# A nanobody against a RelE/StbE family toxin

The target is a bacterial mRNA interferase of the RelE/StbE family, the toxin of a type II toxin-antitoxin system. The sequence used here may cover just one domain.

Target sequence: MEIVKTKSFVKDYRKLPDEIKRRTVKALRLFAENPHHPSLHTKKTKGEVLEGYGNVFEGRITRDYRFLFLVRRDTCFLLRCDKHDVFFK

The site is largely helical, running from target Phe9 and Tyr13 through Asp18, Lys21, Arg22, Val25, Leu28 and Arg29 to Ala32 and Glu33. Strand residues, including Ile3 and Lys5, and the terminal Met1 complete it.

The binder is a 124-residue nanobody, numbered sequentially along the chain rather than by an antibody scheme.

Starting design: QVQLVESGGGLVQAGGSLKVSCAASGRGFRFFIMAWFRQAPGKEREFVSGIDFFDSINYADSVKGRFTISRDNTKNTVSLQMDSLKPEDTAVYYCAAAREYTSEPPLESKYDYWGQGTQVTVSS

Predicted starting complex, target first:
């Protein structure tokens, strides 16, 4: 599966605390090997969490941090990464 | 397991250019922090340049503006273009890889995998 990092994802990542950056790289490595790895808790988001996008999924970085992605054919597009509460209220 | 193999070293006159390359084998190369280190005779090995998955790049002050690191995840290679070479750039150049994020890319101890090195000699 090809992984594409969007500009918005890179922008979010650069703001993360160093510990969360470390956890994000670990999560993405696991995700690339197996998107359904149990520790990622991947699931489809409810509603339109990102304006203009349907079928957005989330994965777990830590208890409080998530990454958002979508999949088209054999390509995963990394969209956002931030605190859970930034995306879900 | 990850294996790193350097190539492209050689003899060049001062002011010249040379490109060294590092071929990586193994899974997950695109997520590694990749770096070049070098060791001149009688000196400690020193950091030259590094690049991470998000293309964040670091250079040692002594090479800024002269050296350019690049990464090709399709070919599993990292390269170092060295321009305006000086005799003090003479060294064995090592490719190194770190599996985990570090905020201290120049620290040699953060790197898990090392190549055998390629000799670069700059004549005066």
């Amino acid at each position: 599966m090809e992984i594409v990092k969007t500009k918005s994802f890179v922008k979010d990542y650069r703001k993360l605390p160093d510990e969360i950056k470390r956890r994000t790289v670990k999560a993405l490595r696991l995700f690339a090997e197996n998107p359904h790895h149990p520790s990622l808790h991947t699931k489809k988001t409810k509603g339109e969490v990102l304006e203009g996008y349907g079928n957005v999924f989330e994965g777990r970085i830590t208890r409080d941090y998530r990454f958002l992605f979508l999949v088209r054919r054999d390509t995963c597009f990394l969209l956002r990464c931030d605190k859970h509460d930034v995306f879900f209220k | 397991q990850v294996q790193l193999v350097e190539s492209g070293g050689g003899l060049v006159q001062a002011g010249g250019s040379l490109k060294v390359s590092c071929a990586a084998s193994g899974r997950g190369f695109r997520f590694f922090i990749m770096a070049w280190f070098r060791q001149a005779p009688g000196k400690e090995r020193e950091f030259v340049s590094g690049i991470d998955f998000f293309d964040s790049i670091n250079y040692a002050d002594s090479v800024k503006g002269r050296f350019t690191i690049s990464r090709d995840n399709t070919k599993n290679t990292v390269s170092l273009q060295m321009d305006s070479l000086k005799p003090e750039d003479t060294a064995v150049y090592y490719c190194a890889a770190a599996r985990e994020y570090t905020s201290e890319p120049p620290l040699e101890s953060k790197y898990d995998y090392w190549g055998q090195g390629t000799q670069v000699t700059v004549s005066s």

All structures and outcomes here are computed predictions, untested by experiment. At the start, binder Arg30 and Phe31 in CDR1 lie against target Ile3, CDR2 gathers around target Lys5, and CDR3 reaches along the helix from target Asp18 to Arg29. Each variant is made from the best design so far and compared with it.

## The base of CDR3 and the CDR2 loop

What does A98L do at the base of CDR3?

Prediction: The variant ranks far lower. Binder Ala98 has no lasting contact with the target, yet with leucine there the nanobody finds no reliable docking position. The contacts do not explain this, though a larger side chain might disturb the loop's shape.

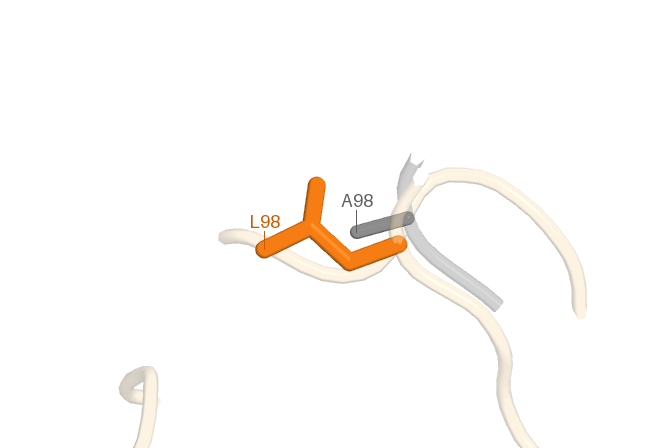
A98L, with no target residue near enough to draw; close-ups show the old side chain in gray, the new in orange and target residues in blue. Here and below, any dashes link polar atoms that lie close in one sampled model; a bond that most other predictions lack is treated as absent in the text.

How does F54N fare in CDR2?

Prediction: The modelled interface deteriorates sharply. Binder Phe54 rests against target Lys5, Phe9 and Tyr13, and the asparagine variant has no dependable pose. A small polar amide is probably a poor substitute for a broad ring on this partly aromatic surface.

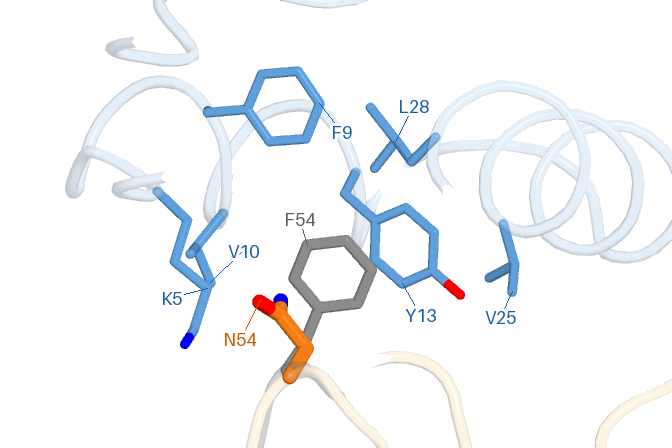
F54N overlaid on the earlier pose, with target Lys5, Phe9, Tyr13 and Leu28.

And one position along, what about D55E?

Prediction: The ranking is essentially unchanged. Binder Asp55 forms a salt bridge with target Lys5, and glutamate preserves it while also lying against the lysine. Either acid seems able to reach the positive charge. Asp55 stays.

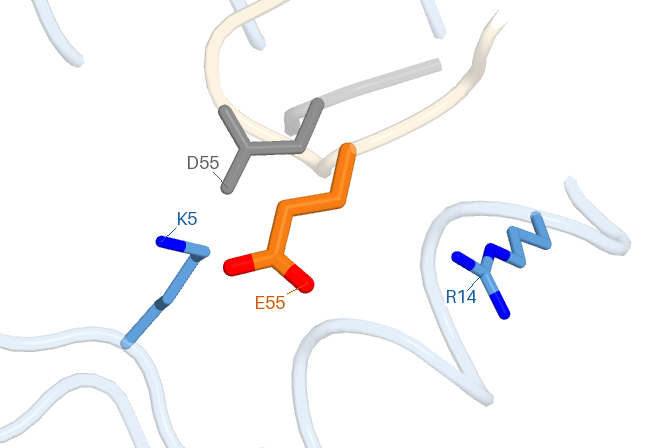
D55E with target Lys5 and Arg14.

What happens with F53W/E104D, which touches both CDR2 and CDR3?

Prediction: This is a poorer predicted binder. Binder Phe53 lies against target Lys5 and hydrogen-bonds to it through its own backbone, while binder Glu104 has no regular target partner. The variant's placement is uncertain. Tryptophan may be too bulky, or the shorter acid may alter CDR3, and the pair cannot tell us which.

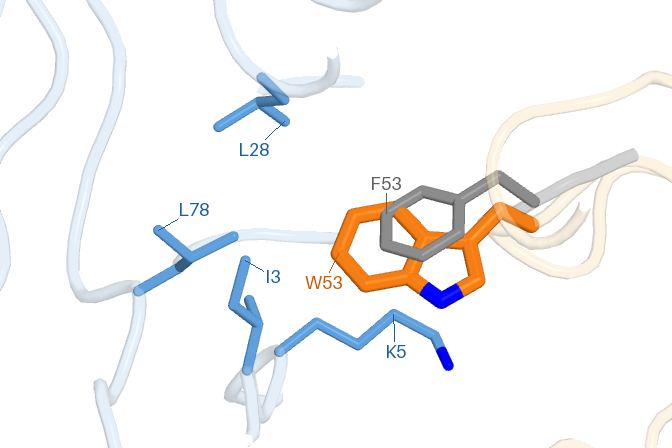
F53W with target Ile3, Lys5, Leu28 and Leu78.

## Along the target helix and its neighbouring strand

Where does S103M, in CDR3, leave the design?

Prediction: It ranks much lower. Binder Ser103 only grazes target Asp18, and with methionine no convincing complex emerges. So slight a contact hardly accounts for the loss. Serine may matter more to the loop's conformation than to the target.

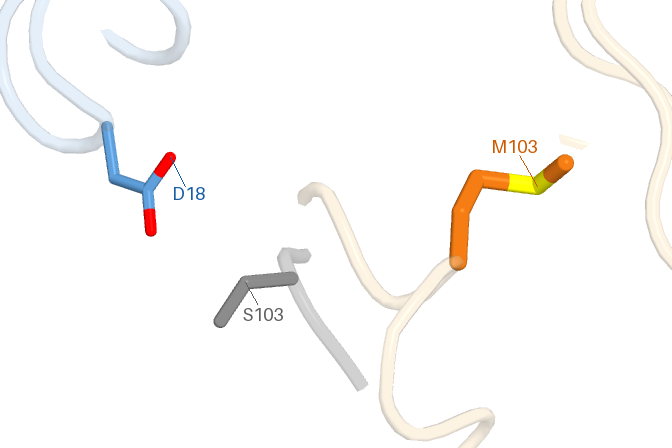
S103M overlaid on the earlier pose, with target Asp18.

What comes of F31Y/F53N, in CDR1 and CDR2?

Prediction: The pair is predicted to diminish binding greatly. Binder Phe31 nestles among target Ile3, Leu28, Arg29 and Ala32, a mostly hydrophobic patch, and binder Phe53 covers target Lys5. The variant has no well-defined pose. Burying a hydroxyl at 31 could be costly, as could losing the ring at 53, but neither replacement is tested alone.

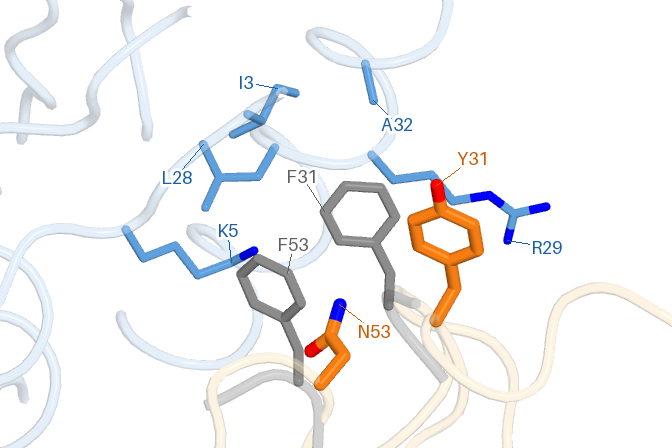
F31Y/F53N with target Ile3, Lys5, Leu28, Arg29 and Ala32.

How does the design respond to Y101K in CDR3?

Prediction: The modelled interface deteriorates badly. Binder Tyr101 hydrogen-bonds to target Asp18 and lies across Asp18, Lys21 and Arg22. With lysine, the nanobody cannot be placed with confidence. Lysine could in principle pair with the aspartate, but it gives up the flat ring and brings positive charge toward two basic residues, which probably outweighs that.

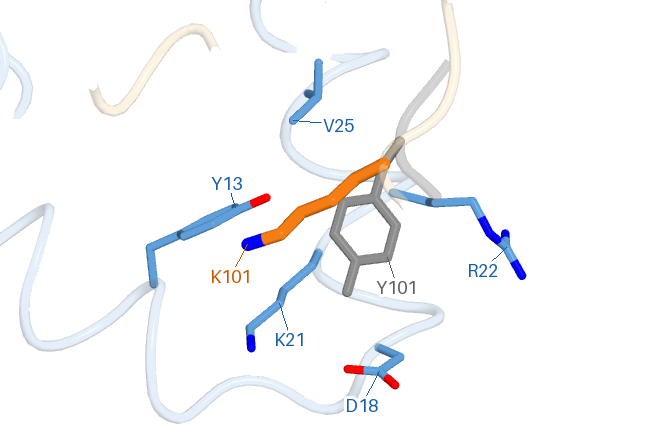
Y101K with target Asp18, Lys21 and Arg22.

What about R99G, in the same loop?

Prediction: The variant is a much poorer predicted binder. Binder Arg99 leans on target Arg29, despite their like charges, and hydrogen-bonds to it through the backbone. Glycine removes the repulsion, yet no trustworthy pose remains. The long side chain may supply useful packing, or glycine may leave the loop too flexible.

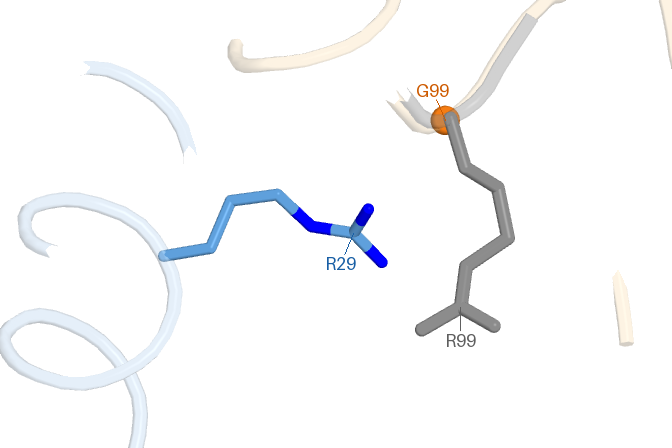
R99G with target Arg29.

What is the effect of D55K/S103A, in CDR2 and CDR3?

Prediction: The ranking falls steeply. The variant loses a clear docking position, so only the old contacts guide us. Lysine replaces the acid that pairs with target Lys5, making repulsion a likely cause. However, alanine also removes the serine near target Asp18, and its share is unknown.

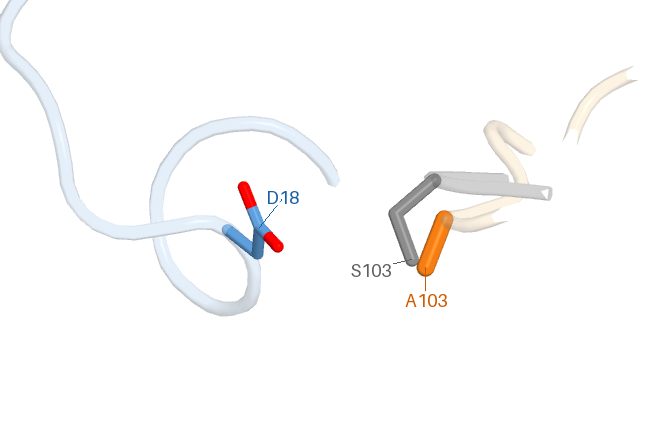
S103A overlaid on the earlier pose, with target Asp18.

How does R99K/Y101W play out in CDR3?

Prediction: The modelled interface improves. Binder Trp101 keeps tyrosine's packing against target Asp18, Lys21 and Arg22, extends it to Val25, and hydrogen-bonds to Tyr13 instead of Asp18. Binder Lys99 retains the backbone bond to target Arg29, without the side-chain contact or close like charge in this model. Binder Phe54 also reaches target Leu28.

Wider aromatic coverage and eased repulsion are both plausible reasons, and the credit cannot be divided. Both replacements are carried forward in the new best design so far.

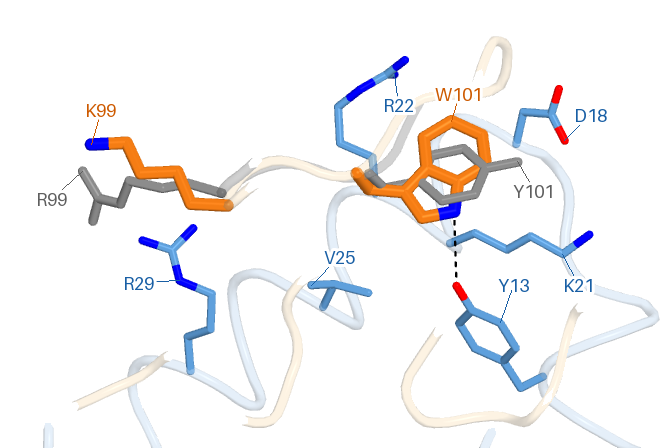
R99K/Y101W with target Tyr13, Asp18, Lys21, Arg22, Val25 and Arg29.

What does E100F do between those two positions?

Prediction: It is expected to diminish binding severely. Binder Glu100 only brushes target Arg29 at this stage, but the phenylalanine variant has no settled pose. An acid may complement this basic stretch of helix even without close contact, or the ring may simply not fit.

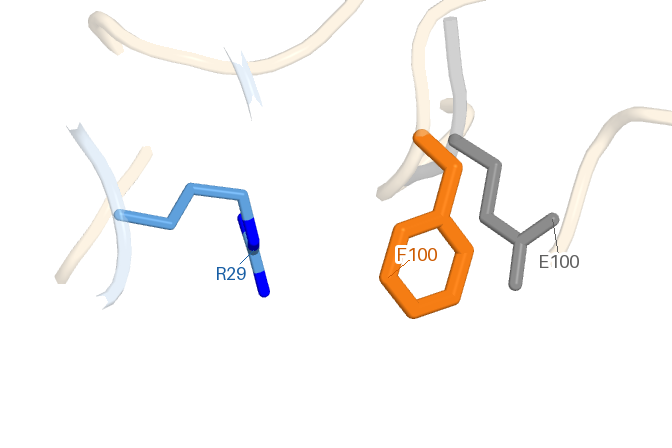
E100F with target Arg29.

## CDR2 and CDR1, on either side of the site

What follows from D52N/D55G in CDR2?

Prediction: The variant ranks far lower. Binder Asp52 makes only a glancing contact with target Tyr13, while Asp55 supplies the salt bridge to target Lys5. With both charges gone, the docking is unresolved. Losing that bridge is a reasonable explanation, though the asparagine or a looser glycine backbone could contribute.

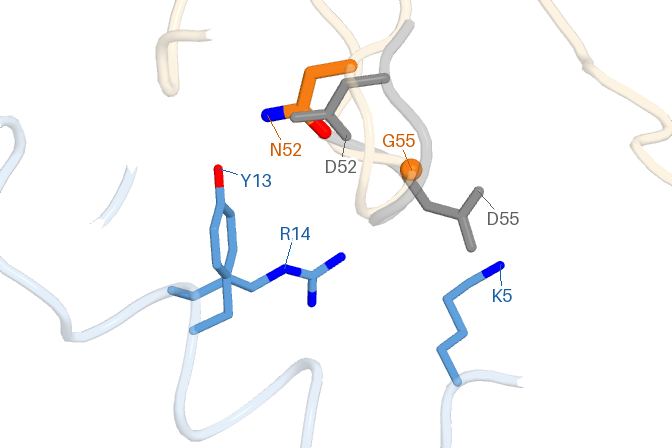
D52N/D55G overlaid on the earlier pose, with target Lys5, Tyr13 and Arg14.

What does G28D do in CDR1?

Prediction: This is a better predicted binder. Binder Gly28 has no consistent target contact, and aspartate only just meets target Ala32. The new contacts form nearby: binder Arg30 hydrogen-bonds to the backbone of target Met1, and binder Phe32 settles against target Arg29. The benefit therefore looks indirect, perhaps from a steadier loop or from added negative charge facing a basic site. Asp28 joins the best design so far.

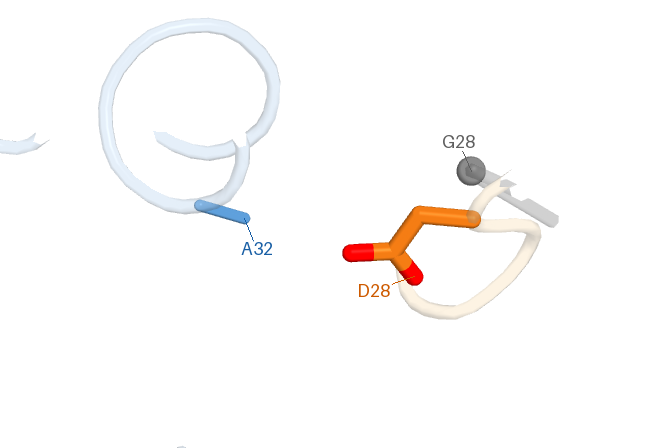
G28D with target Ala32.

And next door, how does R27Y fare?

Prediction: The replacement is predicted to boost binding. Binder Arg27 places its positive charge close to target Arg29. Tyrosine removes that pairing and hydrogen-bonds to target Glu33. Trading a likely repulsion for a polar contact probably explains the gain, and Tyr27 is carried forward.

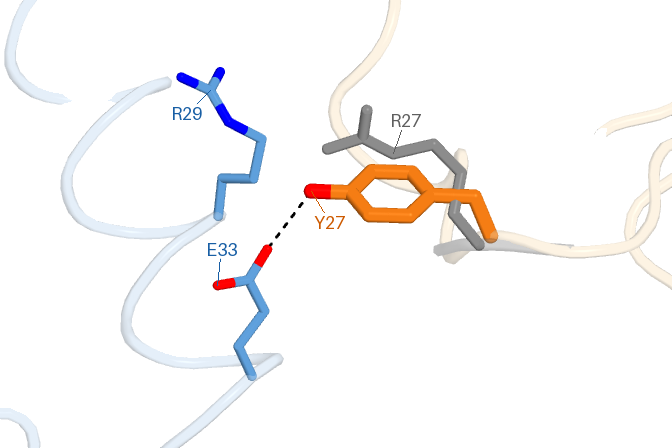
R27Y with target Arg29 and Glu33.

## The helical face, from CDR2 to CDR3

What happens with F54L/K99S?

Prediction: The modelled interface deteriorates greatly. In the best design so far, binder Phe54 contacts target Phe9, Tyr13 and Leu28, with a backbone hydrogen bond to Arg14. Leucine instead meets Lys5, Val10 and Tyr13. Binder Lys99, by now lying against target Arg29 with their charges close, gives way to a serine that keeps only the backbone bond.

Binder Phe31 gains contact with target Arg29, and binder Phe53 with target Tyr13 and Val25, but the salt bridge from binder Asp55 to target Lys5 is lost. CDR2 appears to reseat less favorably. Either shortened side chain could be responsible.

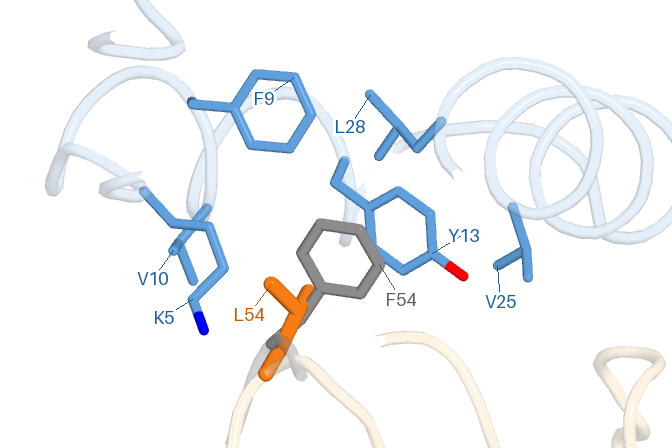
F54L with target Lys5, Phe9, Val10, Tyr13 and Leu28.

How does S103P turn out in CDR3?

Prediction: It ranks much lower. Proline, like serine, scarcely meets target Asp18. Other changes even look helpful: binder Phe31 contacts target Arg29, binder Glu100 forms a salt bridge with target Arg22, and binder Lys99 no longer holds its charge near Arg29. These contacts do not explain the loss. As with methionine, the loop itself may suffer when serine is removed.

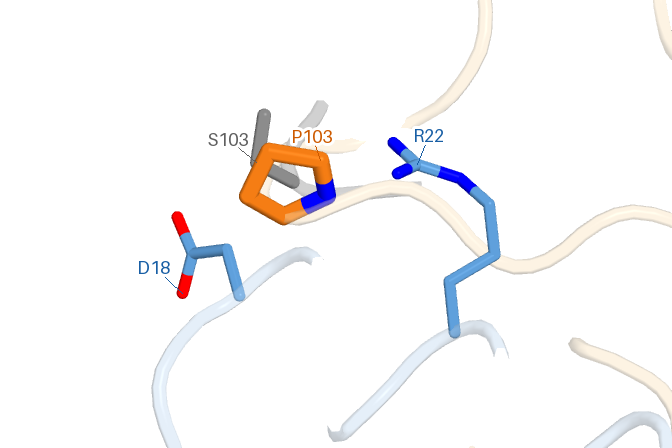
S103P with target Asp18 and Arg22.

## The whole interface

The best design overall carries R27Y/G28D/R99K/Y101W. It ranks far higher than the starting design, although confidence in its predicted interface is only moderate.

Final design: QVQLVESGGGLVQAGGSLKVSCAASGYDFRFFIMAWFRQAPGKEREFVSGIDFFDSINYADSVKGRFTISRDNTKNTVSLQMDSLKPEDTAVYYCAAAKEWTSEPPLESKYDYWGQGTQVTVSS

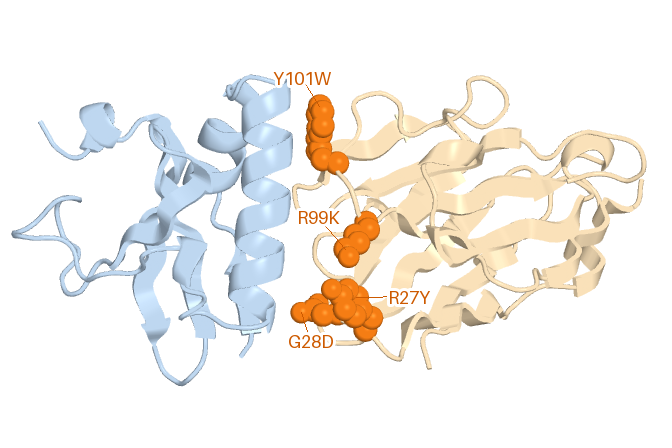
The final complex, with the target in pale blue, the binder in pale orange and side chains that differ from the start as orange spheres.

What does this target want from a binder? The predictions favor aromatic side chains spread across its face. Binder Phe31 covers target Ile3, Leu28 and Ala32, Phe53 lies on Lys5, and Phe54 meets Phe9, Tyr13 and Leu28. Binder Trp101 spans the helix from Asp18 to Val25 and hydrogen-bonds to Tyr13. The evidence for a ring is most direct at 54 and 101, where single replacements with polar or charged residues rank far lower.

Around those rings, the predictions favor acids facing the target's basic residues: aspartate or glutamate at binder position 55 for Lys5, and Glu100, which forms a salt bridge with Arg29 in the final model. Position 99 appears to suit a long side chain such as lysine, even beside a like charge, along with its backbone bond to Arg29. In CDR1, the models prefer Tyr27 for target Glu33 and Asp28 beside it, with Arg30 reaching the backbone of Met1.

The predictions argue against positive charge at binder positions 27 and 101, and probably 55, and against glycine at 99. They also favor leaving Ala98 and Ser103 alone: both have little or no contact with the target, yet every variant that replaces either ranks far lower.